An arginine on the target's N-terminal helix sits in the middle of this site, where both chains of the starting antibody Fv reach it. The target is a Roadblock/LAMTOR2 domain-containing protein from Panagrolaimidae. Every structure and outcome here is a computed view of the interface, with nothing measured at the bench.

Target sequence: MGVGIHQALRRILHMNQDIHSILITDKDGVPVVTAGEAVRNIATLTSSYATALDQSSKLNLGTPKFWTFTYDAQQMVVFARPPFVVYIMAAPKANNGALCSLLDSHLKPILDECESIHRQVVGEVSV

Starting Fv: VH: QITLKESGPTLVKPTQTLTLTCTFSGFSLRRAVIDVSWIRQPPGKALEWLASIYGFGLELYNPSLKSRLTVTKDTSKNQVVLTMTNMDPVDTATYYCARSVDSGFDYWGQGTLVTVSS VL: DIQMTQSPSSLSTSVGDRVTITCRASQDIGKLLAWYQQKPGKAPKLLIYDADKLQSGVASRFSGSGSGTDFTFTISSLQPEDVATYFCQQDELNSLTFGQGTKLEIK

Backbone model:
Amino acid sequence: MGVGIHQALRRILHMNQDIHSILITDKDGVPVVTAGEAVRNIATLTSSYATALDQSSKLNLGTPKFWTFTYDAQQMVVFARPPFVVYIMAAPKANNGALCSLLDSHLKPILDECESIHRQVVGEVSV
Amino acid sequence: QITLKESGPTLVKPTQTLTLTCTFSGFSLRRAVIDVSWIRQPPGKALEWLASIYGFGLELYNPSLKSRLTVTKDTSKNQVVLTMTNMDPVDTATYYCARSVDSGFDYWGQGTLVTVSS
Amino acid sequence: DIQMTQSPSSLSTSVGDRVTITCRASQDIGKLLAWYQQKPGKAPKLLIYDADKLQSGVASRFSGSGSGTDFTFTISSLQPEDVATYFCQQDELNSLTFGQGTKLEIK
Repeated sequence: MGVGIHQALRRILHMNQDIHSILITDKDGVPVVTAGEAVRNIATLTSSYATALDQSSKLNLGTPKFWTFTYDAQQMVVFARPPFVVYIMAAPKANNGALCSLLDSHLKPILDECESIHRQVVGEVSV
Repeated sequence: QITLKESGPTLVKPTQTLTLTCTFSGFSLRRAVIDVSWIRQPPGKALEWLASIYGFGLELYNPSLKSRLTVTKDTSKNQVVLTMTNMDPVDTATYYCARSVDSGFDYWGQGTLVTVSS
Repeated sequence: DIQMTQSPSSLSTSVGDRVTITCRASQDIGKLLAWYQQKPGKAPKLLIYDADKLQSGVASRFSGSGSGTDFTFTISSLQPEDVATYFCQQDELNSLTFGQGTKLEIK
């Protein structure tokens, strides 16, 4: 039932060789699923994002859609898609706009599958 | 009970377009983790992958046949459709649809033999 | 494109014997390899996925091993119902390639 989510993420990585890894967490930063290269220091990453989100809320700019972080050796794109947060680590050469467009359209069905599994665990719906 | 069933013509003339439909029962194609592929086998020969459609919406084609193939998914009908143009007698084969949720194809249709002859 | 070389192309052996079939990939495919059994007039049946994982409902005499480029499929003790053609299949790098098959017969 939910066993194919890791494989679906792997296929997204296959279609864009510039993506190194994808991490999906719940709202509290607890890992739900990851694919690709191991993400080191996940707790530091999720805690840093939570702090940034909290501080940025004080700017009264509304709800962020996504954040991009550019570093010498990689870039990171972060999507808040409640109840999940998605972190994408990619090569610095990757086209950021293309990543956001591609991953948003393809990741949404996968996130819907993740949410559907959670709903089934809490309650069952016969189809 | 999970089943896949191929349907379409069994005899096609050279140059015509083949359209095959795979109808799924026992699960929904709207699931993002369900991948579907079309695979053919000429009599007495190896399996040849034709096309795939991933549950999250990506289509892949065998590069040697890509110009002749289109695969589409209709989740409301729980169907996947393969179109192959400009059929030739060498395309005579049994055509299968198959699904995958993880690596490997865990369910296959029974196959439909398509003969291409004048 | 990844080429799959399967060996041997045919094999004749006795009930109870250990059978070994190999596949070699032209590139590293990790563990993204499956093994199938196909009997005449029937669709293939999945036996092994991810190189070494047994599909649900498949007899435990079937097993797989390997990673990277070299993969092995084994029947620990051949049974009469195992007469079939066996294929490997990879799905790395946005394409799927099947081995040419190994026809297994009983002496």

H: and L: mark the binder's heavy and light chains, and target residues have no prefix. Numbering is sequential along each chain.

## Candidate 1: H:54

Mutating Y to N at position H:54 is predicted to weaken binding. The CDR-H2 tyrosine lies against that central arginine, R11, and hydrogen-bonds to it. The variant cannot be placed reliably, but asparagine can still hydrogen-bond, so lost nonpolar bulk is the likelier problem.

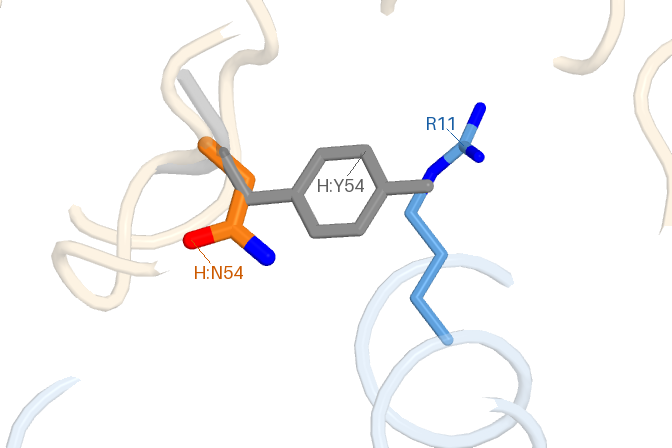
Y to N at H:54, overlaid on the earlier pose, with the old side chain gray, the new one orange and target R11 blue. Each close-up shows one of several predicted models, with close polar atoms joined by dashes; the text follows the consensus of the predictions, so the two can differ.

## Candidate 2: H:56 and L:94

With F to N at position H:56 and N to Y at position L:94, modelled binding underperforms the current lead. H:F56 fills a largely hydrophobic patch formed by A8, R11, I12, M15, H106 and I110, while L:N94 hydrogen-bonds to the H14 backbone. No dependable pose emerges. Asparagine probably suits that patch poorly, though either mutation could be responsible.

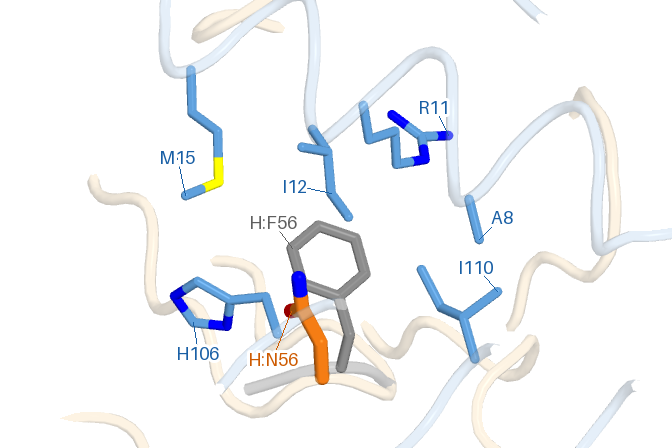
F to N at H:56, overlaid on the earlier pose among A8, R11, I12, M15, H106 and I110.

## Candidate 3: L:93

As far as predicted binding goes, L to T at position L:93 is beneficial, and this becomes the current lead. Both side chains only graze H14, but neighbouring L:E92 gains a backbone hydrogen bond with R10. Threonine may help indirectly, by adjusting how CDR-L3 lies.

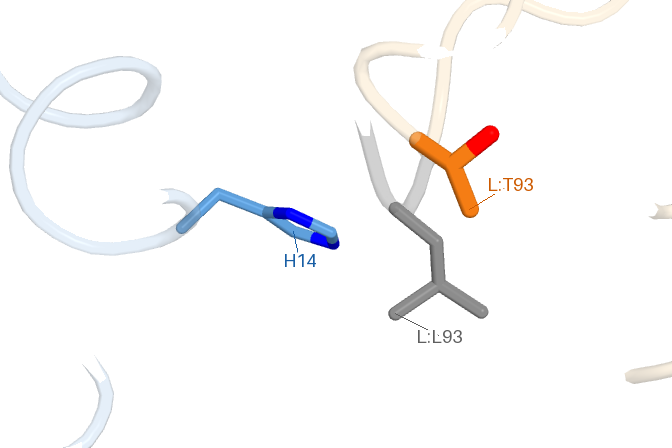
L to T at L:93, beside H14.

## Candidate 4: H:101

Changing V to L at position H:101 leaves computed binding about as it is, so valine stays. Either CDR-H3 residue rests against V3, suggesting that the extra carbon adds little. A backbone hydrogen bond between H:F56 and H106 disappears at no evident cost.

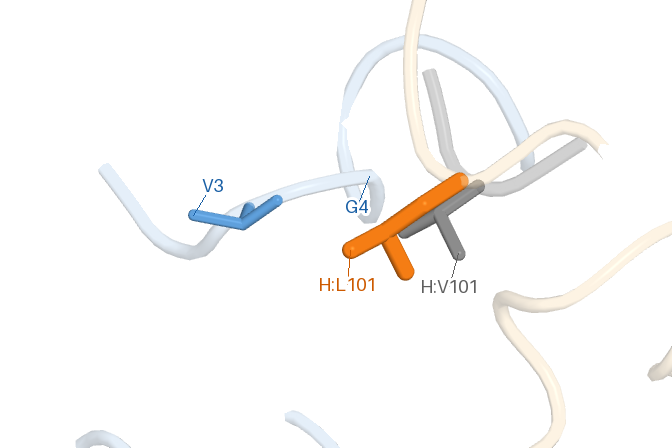
V to L at H:101, near V3 and G4.

## Candidate 5: H:60 and L:32

The variant with L to Y at position H:60 and L to Y at position L:32 outperforms the current lead in predicted binding, and both mutations carry forward. H:Y60 brushes M15, where leucine had no consistent contact. In CDR-L1, L:Y32 keeps the packing against R10, and aromatic rings generally suit arginine.

L:N94 gains a hydrogen bond to the R11 backbone, while H:A32 loses I110 and H:F56 loses its backbone bond to H106. Neither tyrosine can be credited alone.

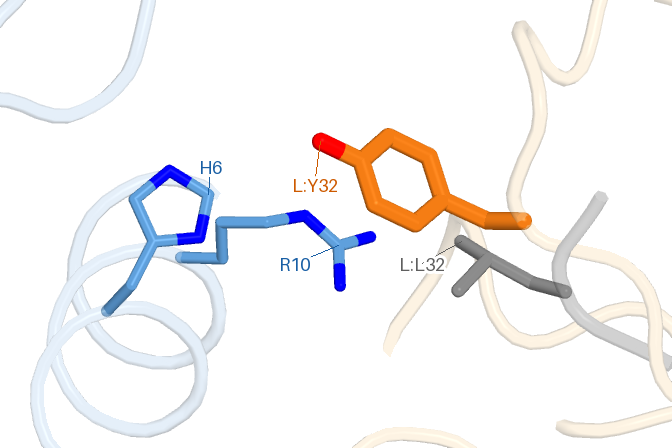
L to Y at L:32, with H6 and R10.

## Candidate 6: H:101 and L:91

For modelled binding, V to T at position H:101 plus D to S at position L:91 is highly detrimental. H:V101 touches V3, whereas L:D91 forms a salt bridge with R11, a hydrogen bond with Q7 and a backbone bond with R10. The variant has no trustworthy pose. Losing the charge is my main suspect, although the mutations are not separated.

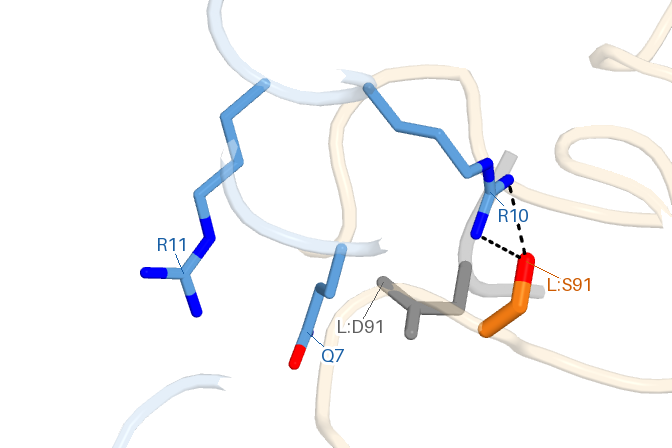
D to S at L:91, with Q7, R10 and R11.

## Candidate 7: H:32

Swapping A to R at position H:32 is expected to weaken binding. This CDR-H1 residue keeps its contact with P109 and adds a backbone hydrogen bond with E113, while H:D102 gains a bond to the G4 backbone. Those contacts do not explain the decline, and alanine stays.

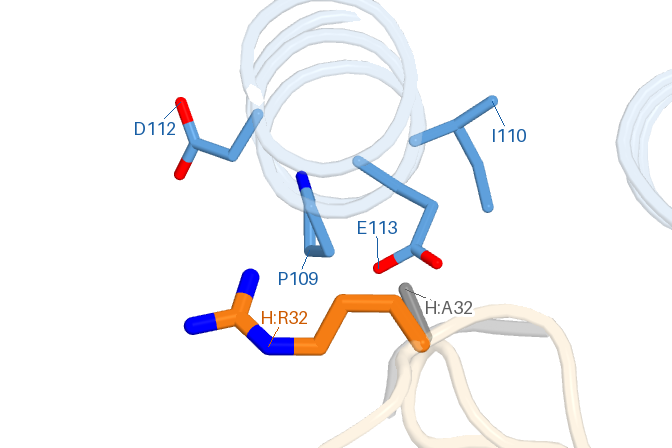
A to R at H:32, near P109, I110, D112 and E113.

## Candidate 8: H:57 and H:60

With G to T at position H:57 and Y to D at position H:60, computed binding falls far below the current lead. H:G57 only skims H106, as H:Y60 does M15, yet the variant finds no convincing placement. CDR-H2 may need glycine's backbone freedom, or aspartate may be a poor replacement for the ring.

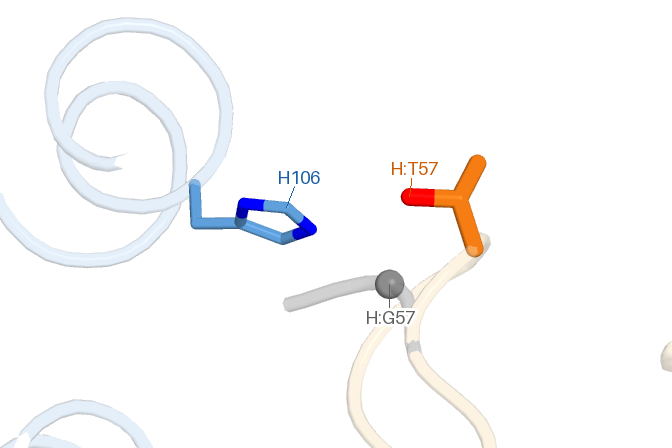
G to T at H:57, overlaid on the earlier pose beside H106.

## Candidate 9: H:31 and H:56

In terms of predicted binding, R to F at position H:31 with F to V at position H:56 is detrimental. H:F31 touches E113 but cannot form arginine's salt bridge. H:V56 keeps H106 and I110 but no longer reaches A8, R11, I12 or P109. Both the lost charge and the thinner packing plausibly contribute.

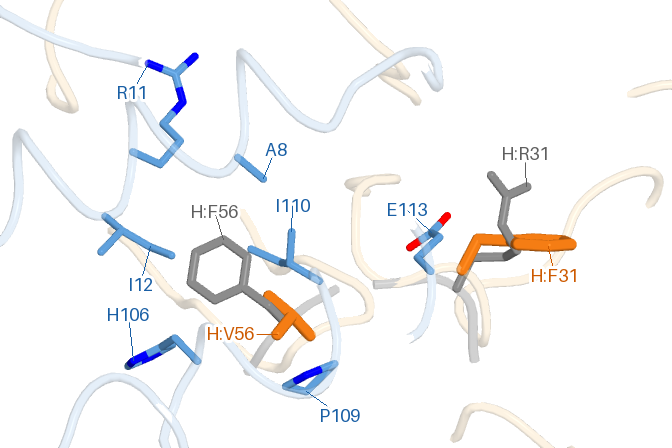
R to F at H:31 and F to V at H:56, with A8, R11, I12, H106, P109, I110 and E113.

## Candidate 10: H:54

Mutating Y to D at position H:54 sharply weakens modelled binding. Tyrosine packs against R11 in the current lead, and the aspartate variant cannot be positioned with confidence. An acid near arginine sounds attractive, but, as with asparagine, a short polar group probably cannot replace the nonpolar surface.

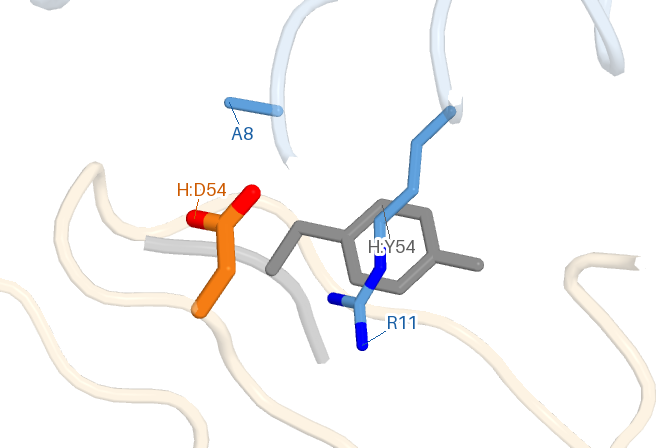
Y to D at H:54, with A8 and R11.

## Candidate 11: L:91

The variant with D to W at position L:91 is predicted to bind far less well than the current lead. Aspartate ties CDR-L3 to Q7, R10 and R11, and no reliable pose shows what tryptophan does instead. Crowding is possible, but the missing carboxylate is what this shares with the serine variant.

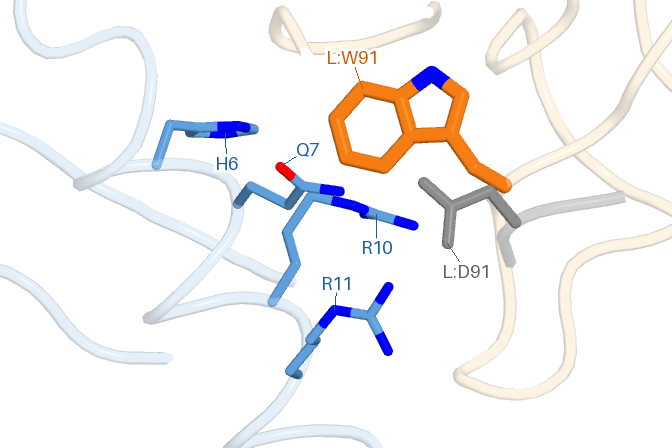
D to W at L:91, among H6, Q7, R10 and R11.

## Candidate 12: H:31 and H:60

Where computed binding is concerned, R to Y at position H:31 with Y to M at position H:60 is unfavourable. The E113 salt bridge again gives way to simple packing, and methionine loses the light touch on M15. Both aromatic replacements at H:31 suggest that the charge matters, though neither is tested alone.

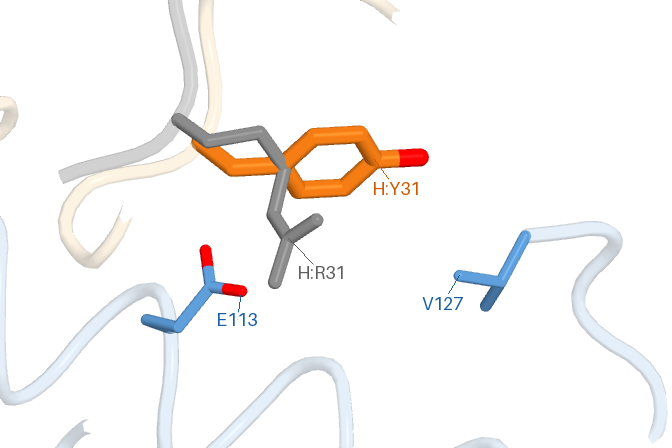
R to Y at H:31, with E113 and V127.

## Candidate 13: H:57 and H:58

Combining G to S at position H:57 with L to T at position H:58 greatly weakens predicted binding. Glycine sits at the edge of H106, and leucine covers M15 and H106. The variant's placement is uncertain. This is another large drop involving that glycine, but losing leucine's hydrophobic reach could also account for it.

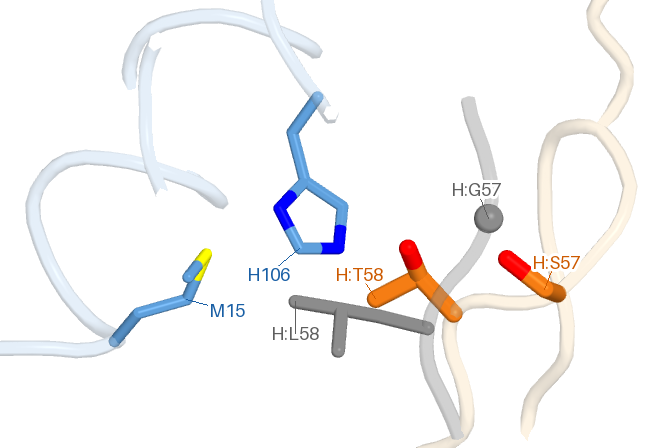
G to S at H:57 and L to T at H:58, overlaid on the earlier pose near M15 and H106.

## Candidate 14: H:35

With D to E at position H:35, modelled binding far outperforms the current lead, and the mutation is kept. Either acid in CDR-H1 forms a salt bridge with R11, but new backbone hydrogen bonds now link H:A32 with E113, H:D102 with Q7 and L:T93 with R11. Glutamate's extra methylene may let it hold the arginine while the surrounding loops settle more comfortably.

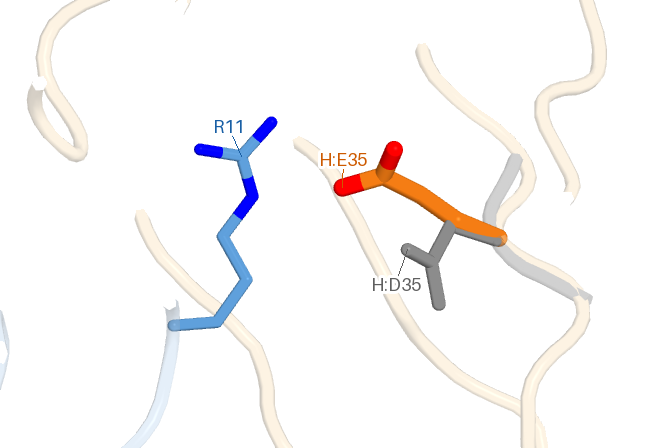
D to E at H:35, beside R11.

## Candidate 15: H:102

As far as expected binding goes, D to Q at position H:102 is neutral, so aspartate stays. Both residues pack against V3 and make a backbone hydrogen bond with Q7. Neither interaction appears to need a charge.

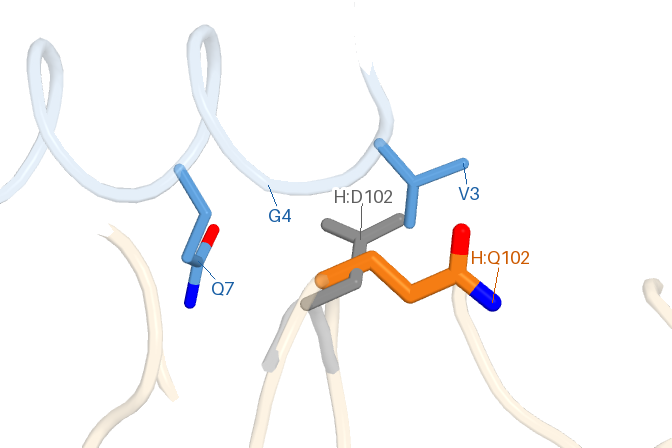
D to Q at H:102, with V3, G4 and Q7.

## Candidate 16: H:54

Changing Y to L at position H:54 leaves predicted binding roughly unchanged, and tyrosine is retained. Leucine preserves the packing against A8 and R11, although L:T93 loses its backbone bond to R11. Set beside asparagine and aspartate in earlier leads, this suggests that hydrophobic bulk matters more here than the ring or hydroxyl.

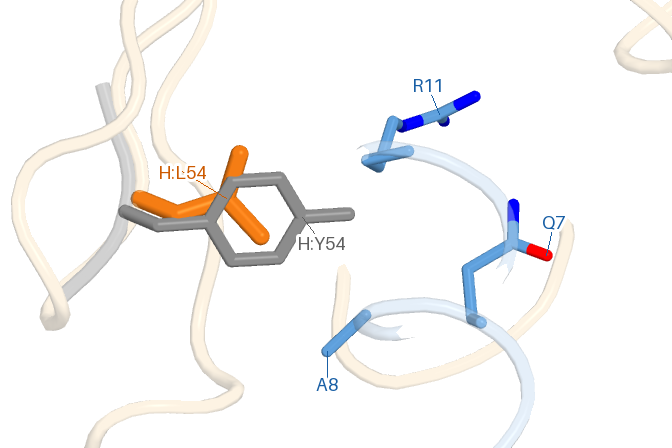
Y to L at H:54, with Q7, A8 and R11.

## Candidate 17: L:96

The variant with L to T at position L:96 parallels the current lead in computed binding and is not adopted. Leucine's faint contact with R11 disappears, as does the L:T93 backbone bond to R11. Both seem dispensable.

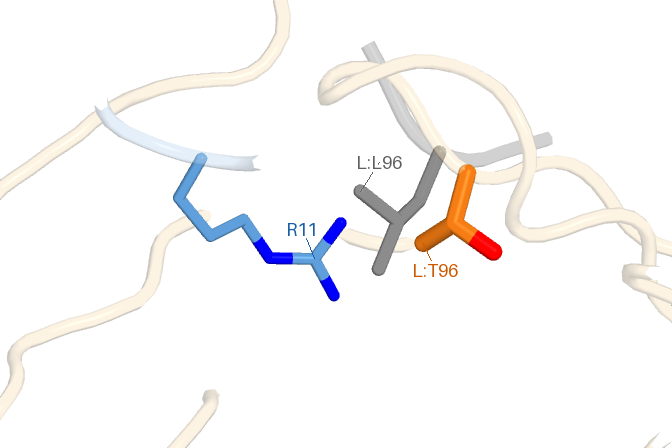
L to T at L:96, near R11.

## What the target wants

The best design overall is candidate 14, predicted to bind far better than the start. It carries D to E at H:35, L to Y at H:60, L to Y at L:32 and L to T at L:93.

Final Fv: VH: QITLKESGPTLVKPTQTLTLTCTFSGFSLRRAVIEVSWIRQPPGKALEWLASIYGFGLEYYNPSLKSRLTVTKDTSKNQVVLTMTNMDPVDTATYYCARSVDSGFDYWGQGTLVTVSS VL: DIQMTQSPSSLSTSVGDRVTITCRASQDIGKYLAWYQQKPGKAPKLLIYDADKLQSGVASRFSGSGSGTDFTFTISSLQPEDVATYFCQQDETNSLTFGQGTKLEIK

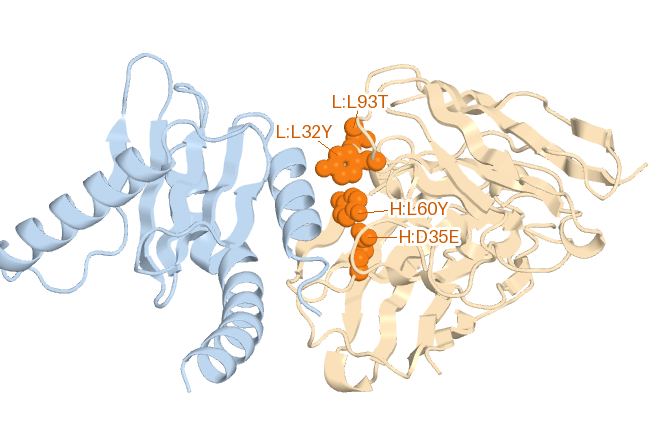
The final complex, with the target pale blue, the binder pale orange and the side chains that differ from the start as orange spheres.

The predictions favour holding R11 between acids from both chains, glutamate at H:35 and aspartate at L:91, with a sizeable hydrophobic residue, tyrosine or leucine, at H:54. They also favour threonine at L:93 and, as a pair, tyrosines at H:60 and L:32. In the final model H:Y60 hydrogen-bonds to R11, while L:Y32 and the acid L:E92 engage R10.

Beyond the arginines, the favoured arrangement has H:F56 spanning the hydrophobic patch between the helices, H:L58 covering M15 and H:R31 pairing with E113, with glycine kept at H:57. The support for these comes from paired mutations, so it is less certain.

The predictions argue against short polar residues at H:54, removing the acid at L:91, arginine at H:32 and, probably, shrinking H:56 or H:58. The swaps tried alone at H:101, H:102 and L:96 are tolerated but offer no modelled gain.